Designing an antibody Fv against a ubiquitin family protein

The target was a ubiquitin family protein from Parabasalia, and the sequence used may be one domain of it.

Target sequence: MDNLDNQNTQVKEDGQEDGAGTINITITDPQGDEVLFKIKRTAKMRRLFSAYCKRMSVDPDSMRFFHQGERINDDDTPDSLVLKDGAKIDAFVRQVAGAF

Starting design: VH: EVQLQQSGPELVQPGASVKISCKTSGYDFTYEMMHWVKQSHGKSLEWIGGIYPLTGSASYKQSFKDKATLTVDKSSSTAYMELNSLTSEDSAVYYCATEDFDYWGQGTLVTVSA VL: DILLTQSPAILSVSPGERVSFSCRASQSISDYLHWFQQRINGSPRLLIEYASELQSGIPSRFSGSGSGTDFTLTINSVESEDIADYYCQQGYSPLITFGSGTKLEIK

The two are predicted to dock like this:
């Protein structure tokens, strides 16, 4: 049972304008392993995807990224997707059309 | 506010080693890959490798795999590159840069003289 | 490795003129081409990401275009502060490469 202090004491991540400007995102690879990132909420998602592909040593055209079953476009931002801190993104290997 | 401050110039003899530091501030060092880049006098930029501070995992261009060693100290937000077995071909300016190359250190001149 | 060929090696123009820098990739890199400025004794400075995305704080006289293998950086009215070397860089491959550079001289 929550007491009044717990209900009124939200733990904001940094609690600062700078801290409110970033978000933690987890990318789950095709094997189910998780990779953690922190980016600005205004950053284009293609920056995140480029970082992921570099870290995984794969070309960017070889991967596709989804949030809650919907494909993320390069120009989306955490803000435009209304992502919450700790959001999860699924990474999939690009497939030939019709073989998905 | 993001700053990458590199250690000062080095004048060394052939066969020596040098360790260059890149102290960072103004961003979350742990979650961004740090790149290292070589620029020989009058020549283009050459990517050496990168290191992910959270895990300490480093990757290298093949030609630098036996020349450079990348490390980090997360507690001081500092990246390091050690160059071993120096020759005159290693004389260059060396840069650190953030993952998206939007911030660069000021460069560290390494001069290997006979 | 993906080779980036920049041409010409030197551009010499008068203030106020329009100038274009060419970068050609040895294979398609989509729009994963980035442009940097390096003034004498300075560090590289990111101008443009993804072929055409102007970085914050970069003057609007700079623009970029291209996709695939052929890319162009343009300064529509050159100013004296634009005296620098200009480099393209591809981030398509995990093995990052830079072009050979083009020096801009202003008469």
């Amino acid at each position: 049972m929550d007491n009044l202090d717990n209900q009124n004491t939200q733990v904001k991540e940094d609690g600062q304008e700078d801290g409110a400007g970033t978000i933690n995102i987890t990318i789950t690879d095709p094997q189910g392993d998780e990779v953690l990132f922190k980016i600005k909420r205004t950053a284009k998602m293609r920056r995140l995807f480029s970082a992921y592909c570099k870290r995984m040593s794969v070309d960017p055209d070889s991967m596709r990224f989804f949030h809650q079953g919907e494909r993320i476009n390069d120009d989306d931002t955490p803000d435009s997707l209304v992502l919450k801190d700790g959001a999860k993104i699924d990474a999939f290997v690009r497939q030939v059309a019709g073989a998905f | 506010e993001v700053q990458l401050q590199q250690s000062g110039p080095e004048l060394v003899q052939p066969g020596a080693s040098v360790k260059i530091s890149c102290k960072t501030s103004g961003y979350d060092f742990t979650y961004e890959m740090m790149h290292w880049v070589k620029q020989s006098h009058g020549k283009s930029l050459e990517w050496i490798g990168g290191i992910y501070p959270l895990t300490g995992s480093a990757s290298y261009k093949q030609s630098f795999k036996d020349k450079a060693t990348l490390t980090v100290d997360k507690s001081s937000s500092t990246a390091y590159m050690e160059l071993n077995s120096l020759t005159s071909e290693d004389s260059a300016v060396y840069y650190c840069a953030t993952e998206d190359f939007d911030y660069w250190g000021q460069g560290t001149l390494v001069t290997v003289s006979a | 490795d993906i080779l980036l060929t920049q041409s010409p090696a030197i551009l010499s123009v008068s203030p106020g003129e329009r100038v274009s820098f060419s970068c050609r990739a040895s294979q398609s890199i989509s729009d994963y081409l980035h442009w940097f400025q390096q003034r004498i004794n300075g560090s590289p400075r990111l101008l443009i990401e993804y072929a055409s995305e102007l970085q914050s704080g970069i003057p609007s006289r700079f623009s970029g275009s291209g996709s695939g293998t052929d890319f162009t950086l343009t300064i529509n009215s050159v100013e004296s502060e634009d005296i620098a070397d200009y480099y393209c860089q591809q981030g398509y491959s995990p093995l990052i490469t830079f072009g050979s550079g083009t020096k801009l001289e202003i008469k």

The site was largely basic. It included helical R46, R47, K54 and R55, strand residues L36 to K40, and K44 in a loop. Among these lay the small S50 and A51, while D59 and D61 formed an acidic patch around P60.

Binder residues are labelled VH or VL and numbered sequentially along each chain, rather than by an antibody scheme; unlabelled residues belong to the target. All structures and binding effects described here were computed, not measured.

The first mutant carried VH L54D in CDR-H2, where the leucine had made no steady contact with the target. Under this change, interaction with the target was predicted to be favoured. The aspartate formed a salt bridge with R55, while the binder repositioned and VH Y52 lost its hydrogen bond to that arginine. Turning an idle side chain into a charge partner probably outweighed the loss. The change was carried forward.

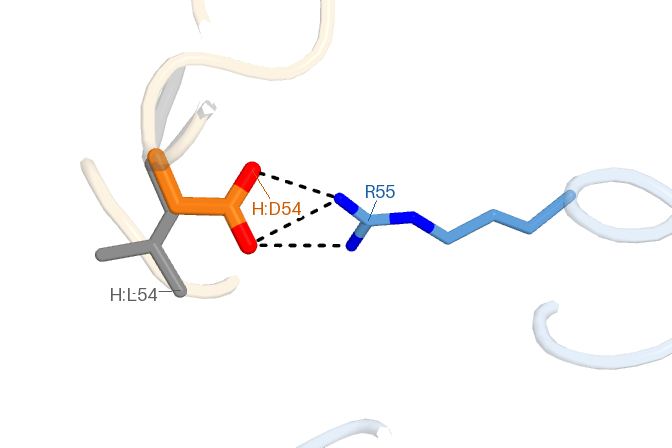
VH L54D is shown with target R55, with the old side chain in gray, the new one in orange and the target in blue. Each close-up shows one of several predicted models, with close polar atoms joined by dashes; some don't hold up in repeat predictions, and the text doesn't count them.

VH D100W + VL P94M altered both CDR3 loops. The aspartate had formed a salt bridge with R47, and the proline had rested against S57. With this pair, the modelled hold on the target tightened. The tryptophan lay against R47 and A51 and hydrogen-bonded to the R47 backbone, while the methionine reached K54. Larger side chains may have buried more of the helix surface, although neither could be credited alone. Both were kept.

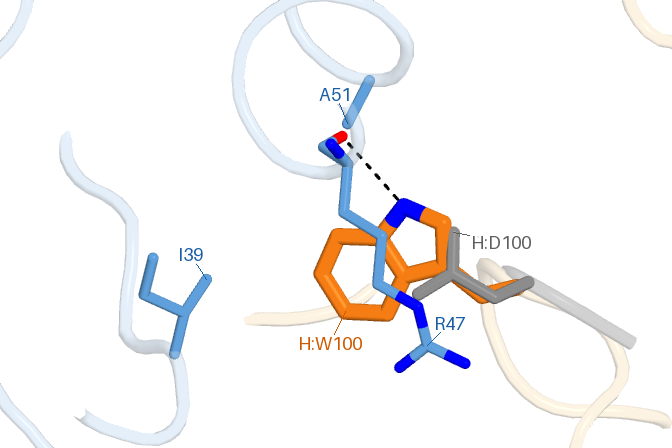
VH D100W is shown with target I39, R47 and A51.

VL I96T replaced a CDR-L3 isoleucine that lay against K54. Following this change, the target was predicted to be bound about as well as by the best design so far. The threonine made no steady contact, and VL Y92 lost its hydrogen bond to D61. The isoleucine's contact apparently contributed little, but with nothing gained it stayed in place.

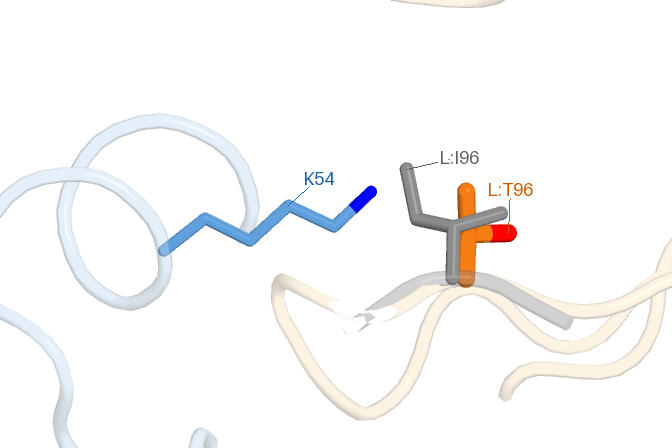
VL I96T is shown with target K54.

In CDR-L2, VL Y50M exchanged a tyrosine that rested on R46. The interaction was predicted to be disfavoured. Methionine still touched R46, and VL Y32 gained contact with S50, so the contacts alone did not explain the decline. A flat aromatic ring may suit arginine better than a flexible chain does. The tyrosine was retained.

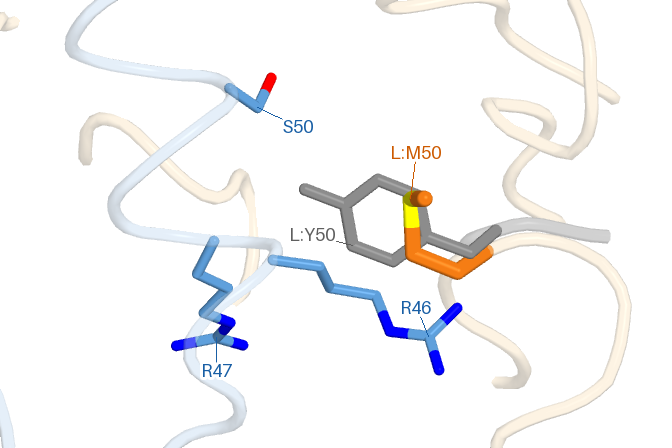
VL Y50M is shown with target R46, R47 and S50.

VL G91W introduced a large side chain into CDR-L3, where the glycine backbone had hydrogen-bonded to K54. The computed hold loosened. Tryptophan preserved that bond and lay against K54, and VH Y103 gained a hydrogen bond to K40. However, VL M94 lost K54, and VH W100 lost its bond to the R47 backbone. The added bulk probably disturbed its neighbours, and the mutant was set aside.

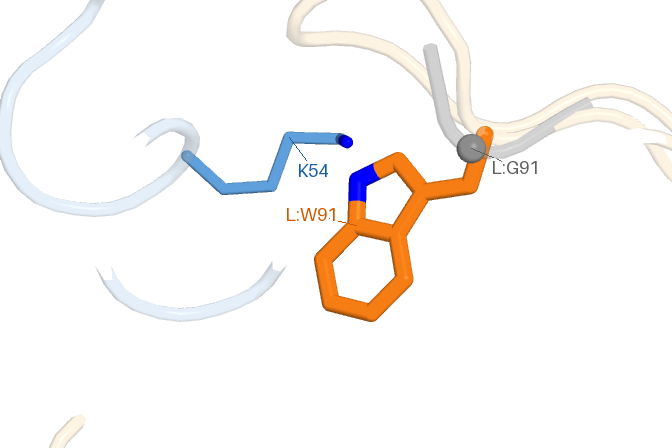
VL G91W is shown with target K54.

VH Y52F + VH E99W changed a CDR-H2 tyrosine lying against R55 and a CDR-H3 glutamate touching A51. The target was predicted to be bound far worse than by the best design so far. Both new rings kept those partners, but despite gains elsewhere, VH W100 lost A51 and VH Y31 lost F37 and K38. Adjacent tryptophans may have crowded the interface, though the missing tyrosine hydroxyl could also have mattered. Neither change was kept.

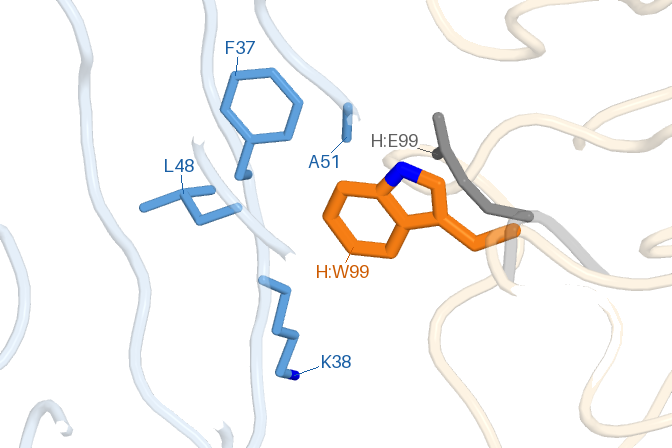
VH E99W is shown with target F37, K38, L48 and A51.

VH Y52F + VH W100E again altered the tyrosine beside R55, now together with the tryptophan covering R47 and A51. In the model, this pair was strongly disfavoured and was dropped. Phenylalanine still met R55. Glutamate touched R47 without forming a salt bridge, and both the backbone hydrogen bond and the A51 contact disappeared. Losing the broad ring was a plausible cause, but the two mutants sharing VH Y52F had both fared badly, so that change remained suspect too.

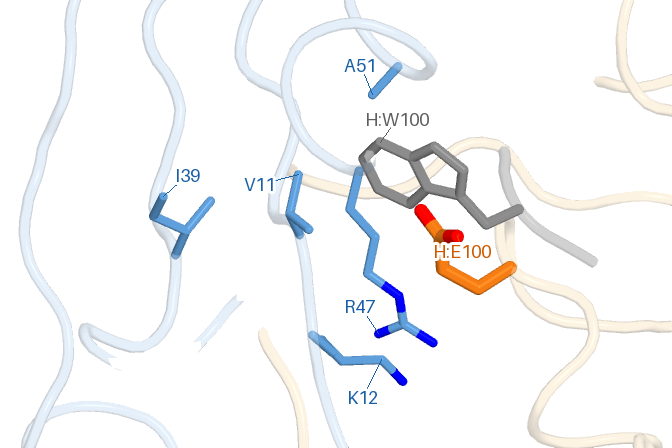
VH W100E is shown with target V11, K12, I39, R47 and A51.

VH D54E lengthened the acid paired with R55 by one methylene group. The predicted hold loosened. Glutamate made no steady contact, and the binder settled differently, with VH Y31 and VH Y52 gaining hydrogen bonds but VH Y31 losing F37. Since neither leucine nor glutamate engaged R55, this position seemed to need the right reach as well as the right charge. Aspartate stayed.

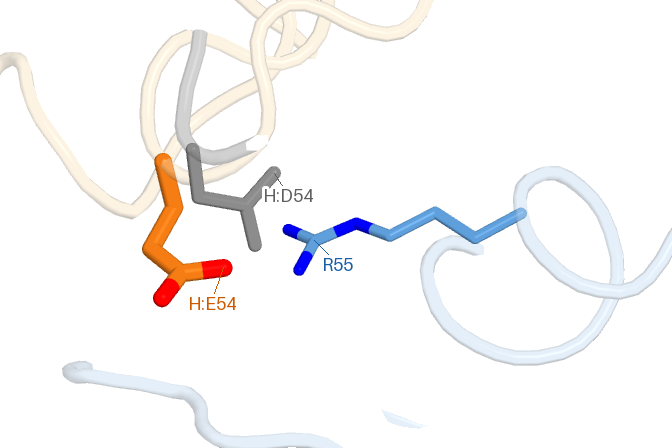
VH D54E is shown with target R55.

VL Y32V + VL E53G shortened two side chains. The CDR-L1 tyrosine had rested on P60, and the CDR-L2 glutamate had formed a salt bridge with K44, although it lay near the like-charged D75. The target was expected to be bound far worse than by the best design so far. Valine only grazed R46, glycine made no steady contact, and VL Y92 also lost P60. Uncovering the proline and giving up the charge pair probably both cost something, in unknown proportions. The pair was discarded.

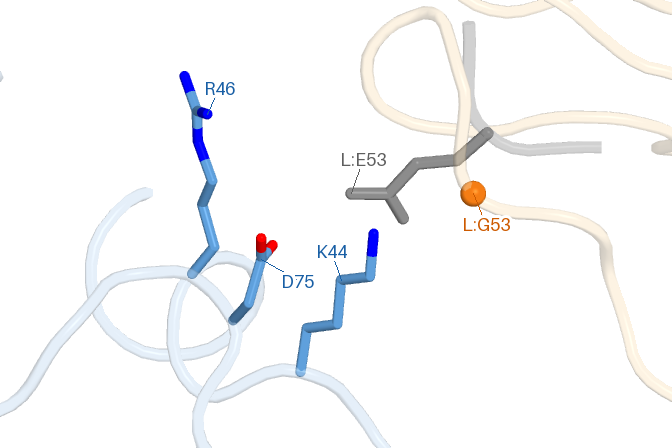
VL E53G is shown with target K44, R46 and D75.

VH Y52E + VH D102W replaced the ring against R55 and a CDR-H3 aspartate that formed a salt bridge with R47. Interaction was predicted to be strongly disfavoured. The binder could not be placed reliably on the target, so no new contacts could be read. Disrupting the partners of both arginines at once may have been responsible. Neither change was adopted.

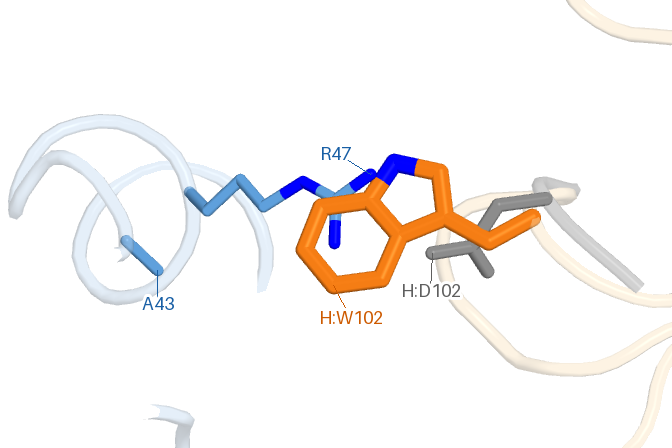
VH D102W is shown with target A43 and R47, with the mutant laid onto the earlier design's pose.

VH E99D shortened the glutamate that touched A51. With it, the modelled hold weakened. Aspartate formed a salt bridge with K54, and VL Y50 gained a hydrogen bond to S50, but VL G91 and VL M94 both lost their contacts with K54. The new charge pair may have drawn the lysine away from CDR-L3, showing how an added salt bridge can come at a net cost. Glutamate was retained.

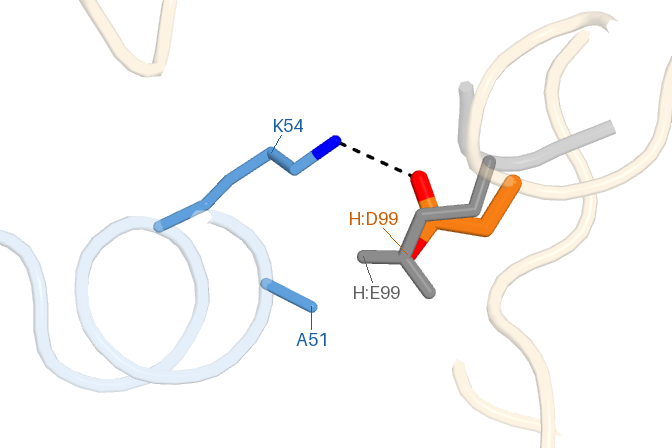
VH E99D is shown with target A51 and K54.

VL G91P put a rigid ring in place of the glycine whose backbone bonded to K54. The target was predicted to be bound worse than by the best design so far. The hydrogen bond survived, but the binder sat differently. As tryptophan had also been unfavourable here, the loop probably depended on glycine's small size or backbone freedom. Glycine remained.

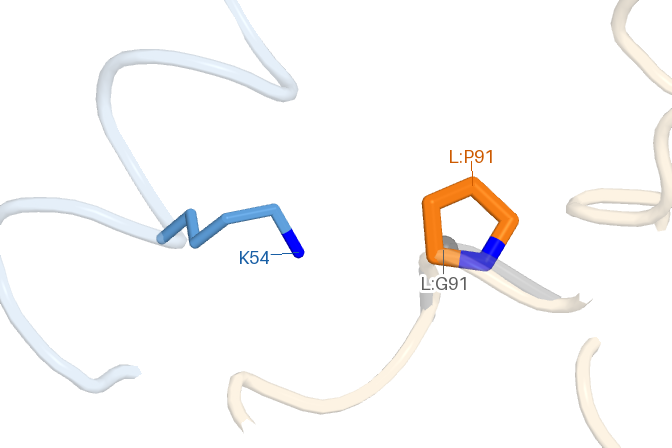
VL G91P is shown with target K54, with the old binder laid onto the new pose.

VH W100Q + VL Y32L removed the aromatic rings lying over R47 and A51 and over P60, respectively. The computed interaction was strongly disfavoured. Glutamine touched R47 but lost A51 and the backbone hydrogen bond. Leucine still reached P60, while VL G91 lost its bond to K54. Smaller side chains probably covered these surfaces less well, though their effects could not be separated. Both rings were retained.

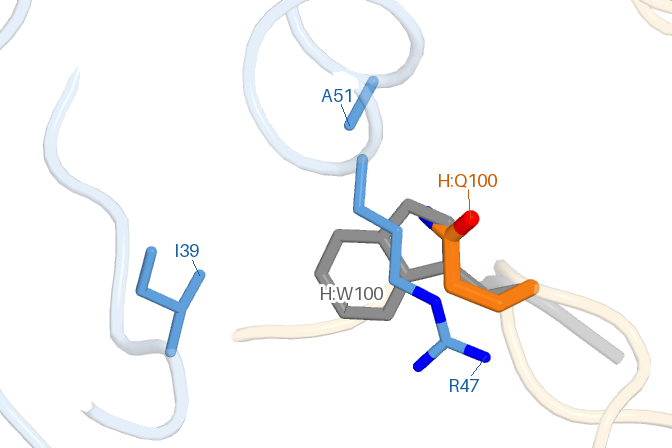
VH W100Q is shown with target I39, R47 and A51.

VL Y92D changed a CDR-L3 tyrosine that lay against P60 and hydrogen-bonded to D61. The predicted hold loosened. Aspartate only brushed S50 and P60, the binder moved, and VL M94 lost K54. A short, negative side chain was probably ill suited to covering a proline flanked by D59 and D61. The change was not kept.

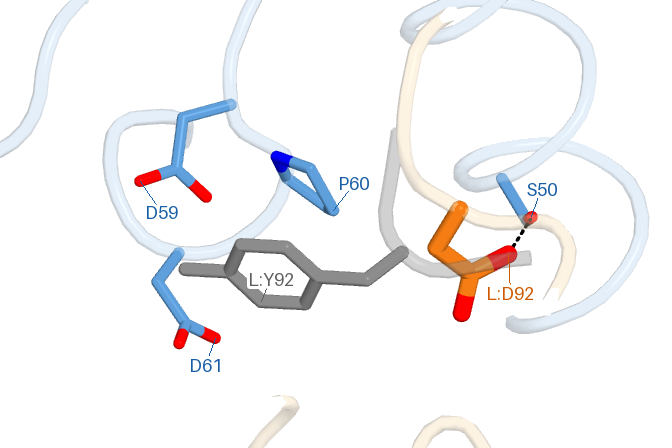
VL Y92D is shown with target S50, D59, P60 and D61.

VL Y92K replaced the same tyrosine, beside P60 and D61, with a base. The target was predicted to be bound better than by the best design so far. Lysine kept the P60 contact and formed a salt bridge with D61, which also gained a hydrogen bond from VL S30. Its long carbon chain apparently stood in for the ring, while its charge complemented the acidic patch as aspartate could not. It was carried forward.

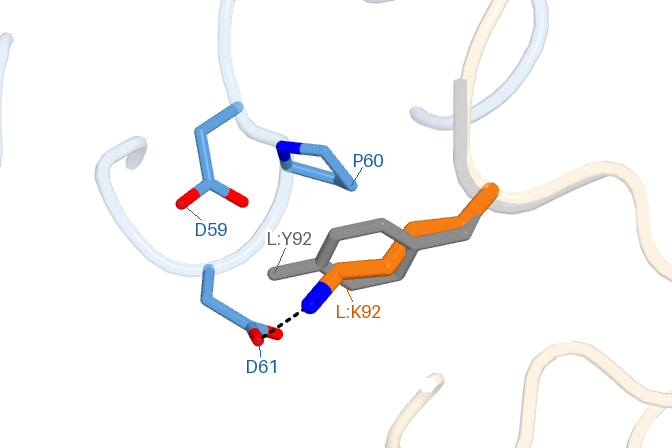
VL Y92K is shown with target D59, P60 and D61.

VH W100E + VL E53W changed the tryptophan over R47 and A51 and the glutamate paired with K44. The interaction was predicted to be disfavoured. The new glutamate touched only R47, and the new tryptophan lay against K44, R46 and D74. The binder moved, with VH Y31 losing F37 and VH E99 losing A51. The wider contact at VL 53 apparently could not offset the lost salt bridge and helix coverage, so the pair was set aside.

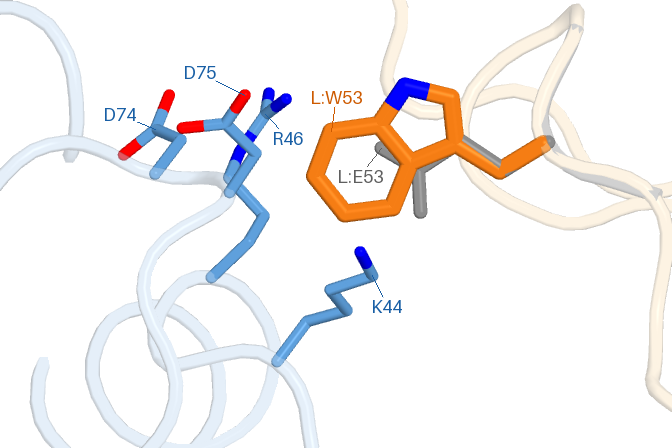
VL E53W is shown with target K44, R46, D74 and D75, with the old binder laid onto the new pose.

The best design overall carried VH L54D + VH D100W + VL P94M + VL Y92K. It was predicted to bind far better than the starting design, and its interface was modelled with confidence.

Final design: VH: EVQLQQSGPELVQPGASVKISCKTSGYDFTYEMMHWVKQSHGKSLEWIGGIYPDTGSASYKQSFKDKATLTVDKSSSTAYMELNSLTSEDSAVYYCATEWFDYWGQGTLVTVSA VL: DILLTQSPAILSVSPGERVSFSCRASQSISDYLHWFQQRINGSPRLLIEYASELQSGIPSRFSGSGSGTDFTLTINSVESEDIADYYCQQGKSMLITFGSGTKLEIK

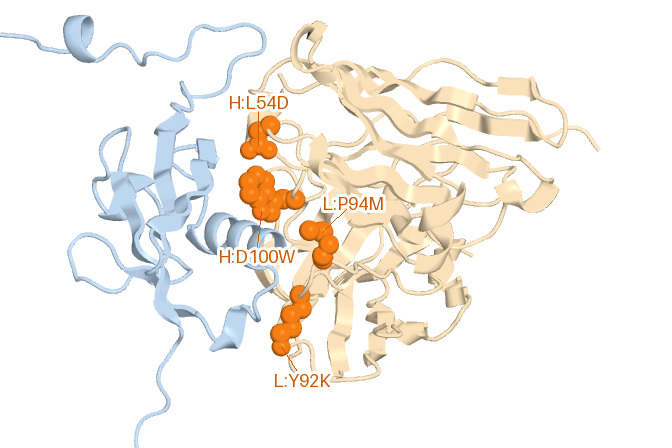
The whole final complex is shown with the target in pale blue, the binder in pale orange and the side chains that differ from the start as orange spheres.

Overall, the predictions favoured matching the target's charges locally. Aspartate at VH 54 suited R55, whereas the acidic patch preferred a long, basic side chain at VL 92. Acids at VH 28, VH 102, VL 31, VL 49 and VL 53 paired with K38, R47, R46, R47 and K44, respectively, although none was tested alone.

The predictions also favoured broad side chains over the helices and the neighbouring strand: tryptophan at VH 100 on R47 and A51, methionine at VL 94 on K54, and tyrosines at VL 50 on R46, VL 32 on P60, VH 52 on R55 and VH 31 on L36 to K38. Of these, only VL Y50 was tested by a single change, and VH Y31 was never varied.

The changes to avoid, by the same predictions, were bulk or rigidity in place of VL G91, an acid at VL 92, and altered acid length at VH 54 or VH 99. Combinations that removed VH W100, VH Y52, VL Y32 or VL E53 also fared poorly. New contacts were no guarantee of improvement, particularly when they displaced those already made with K54 and R47.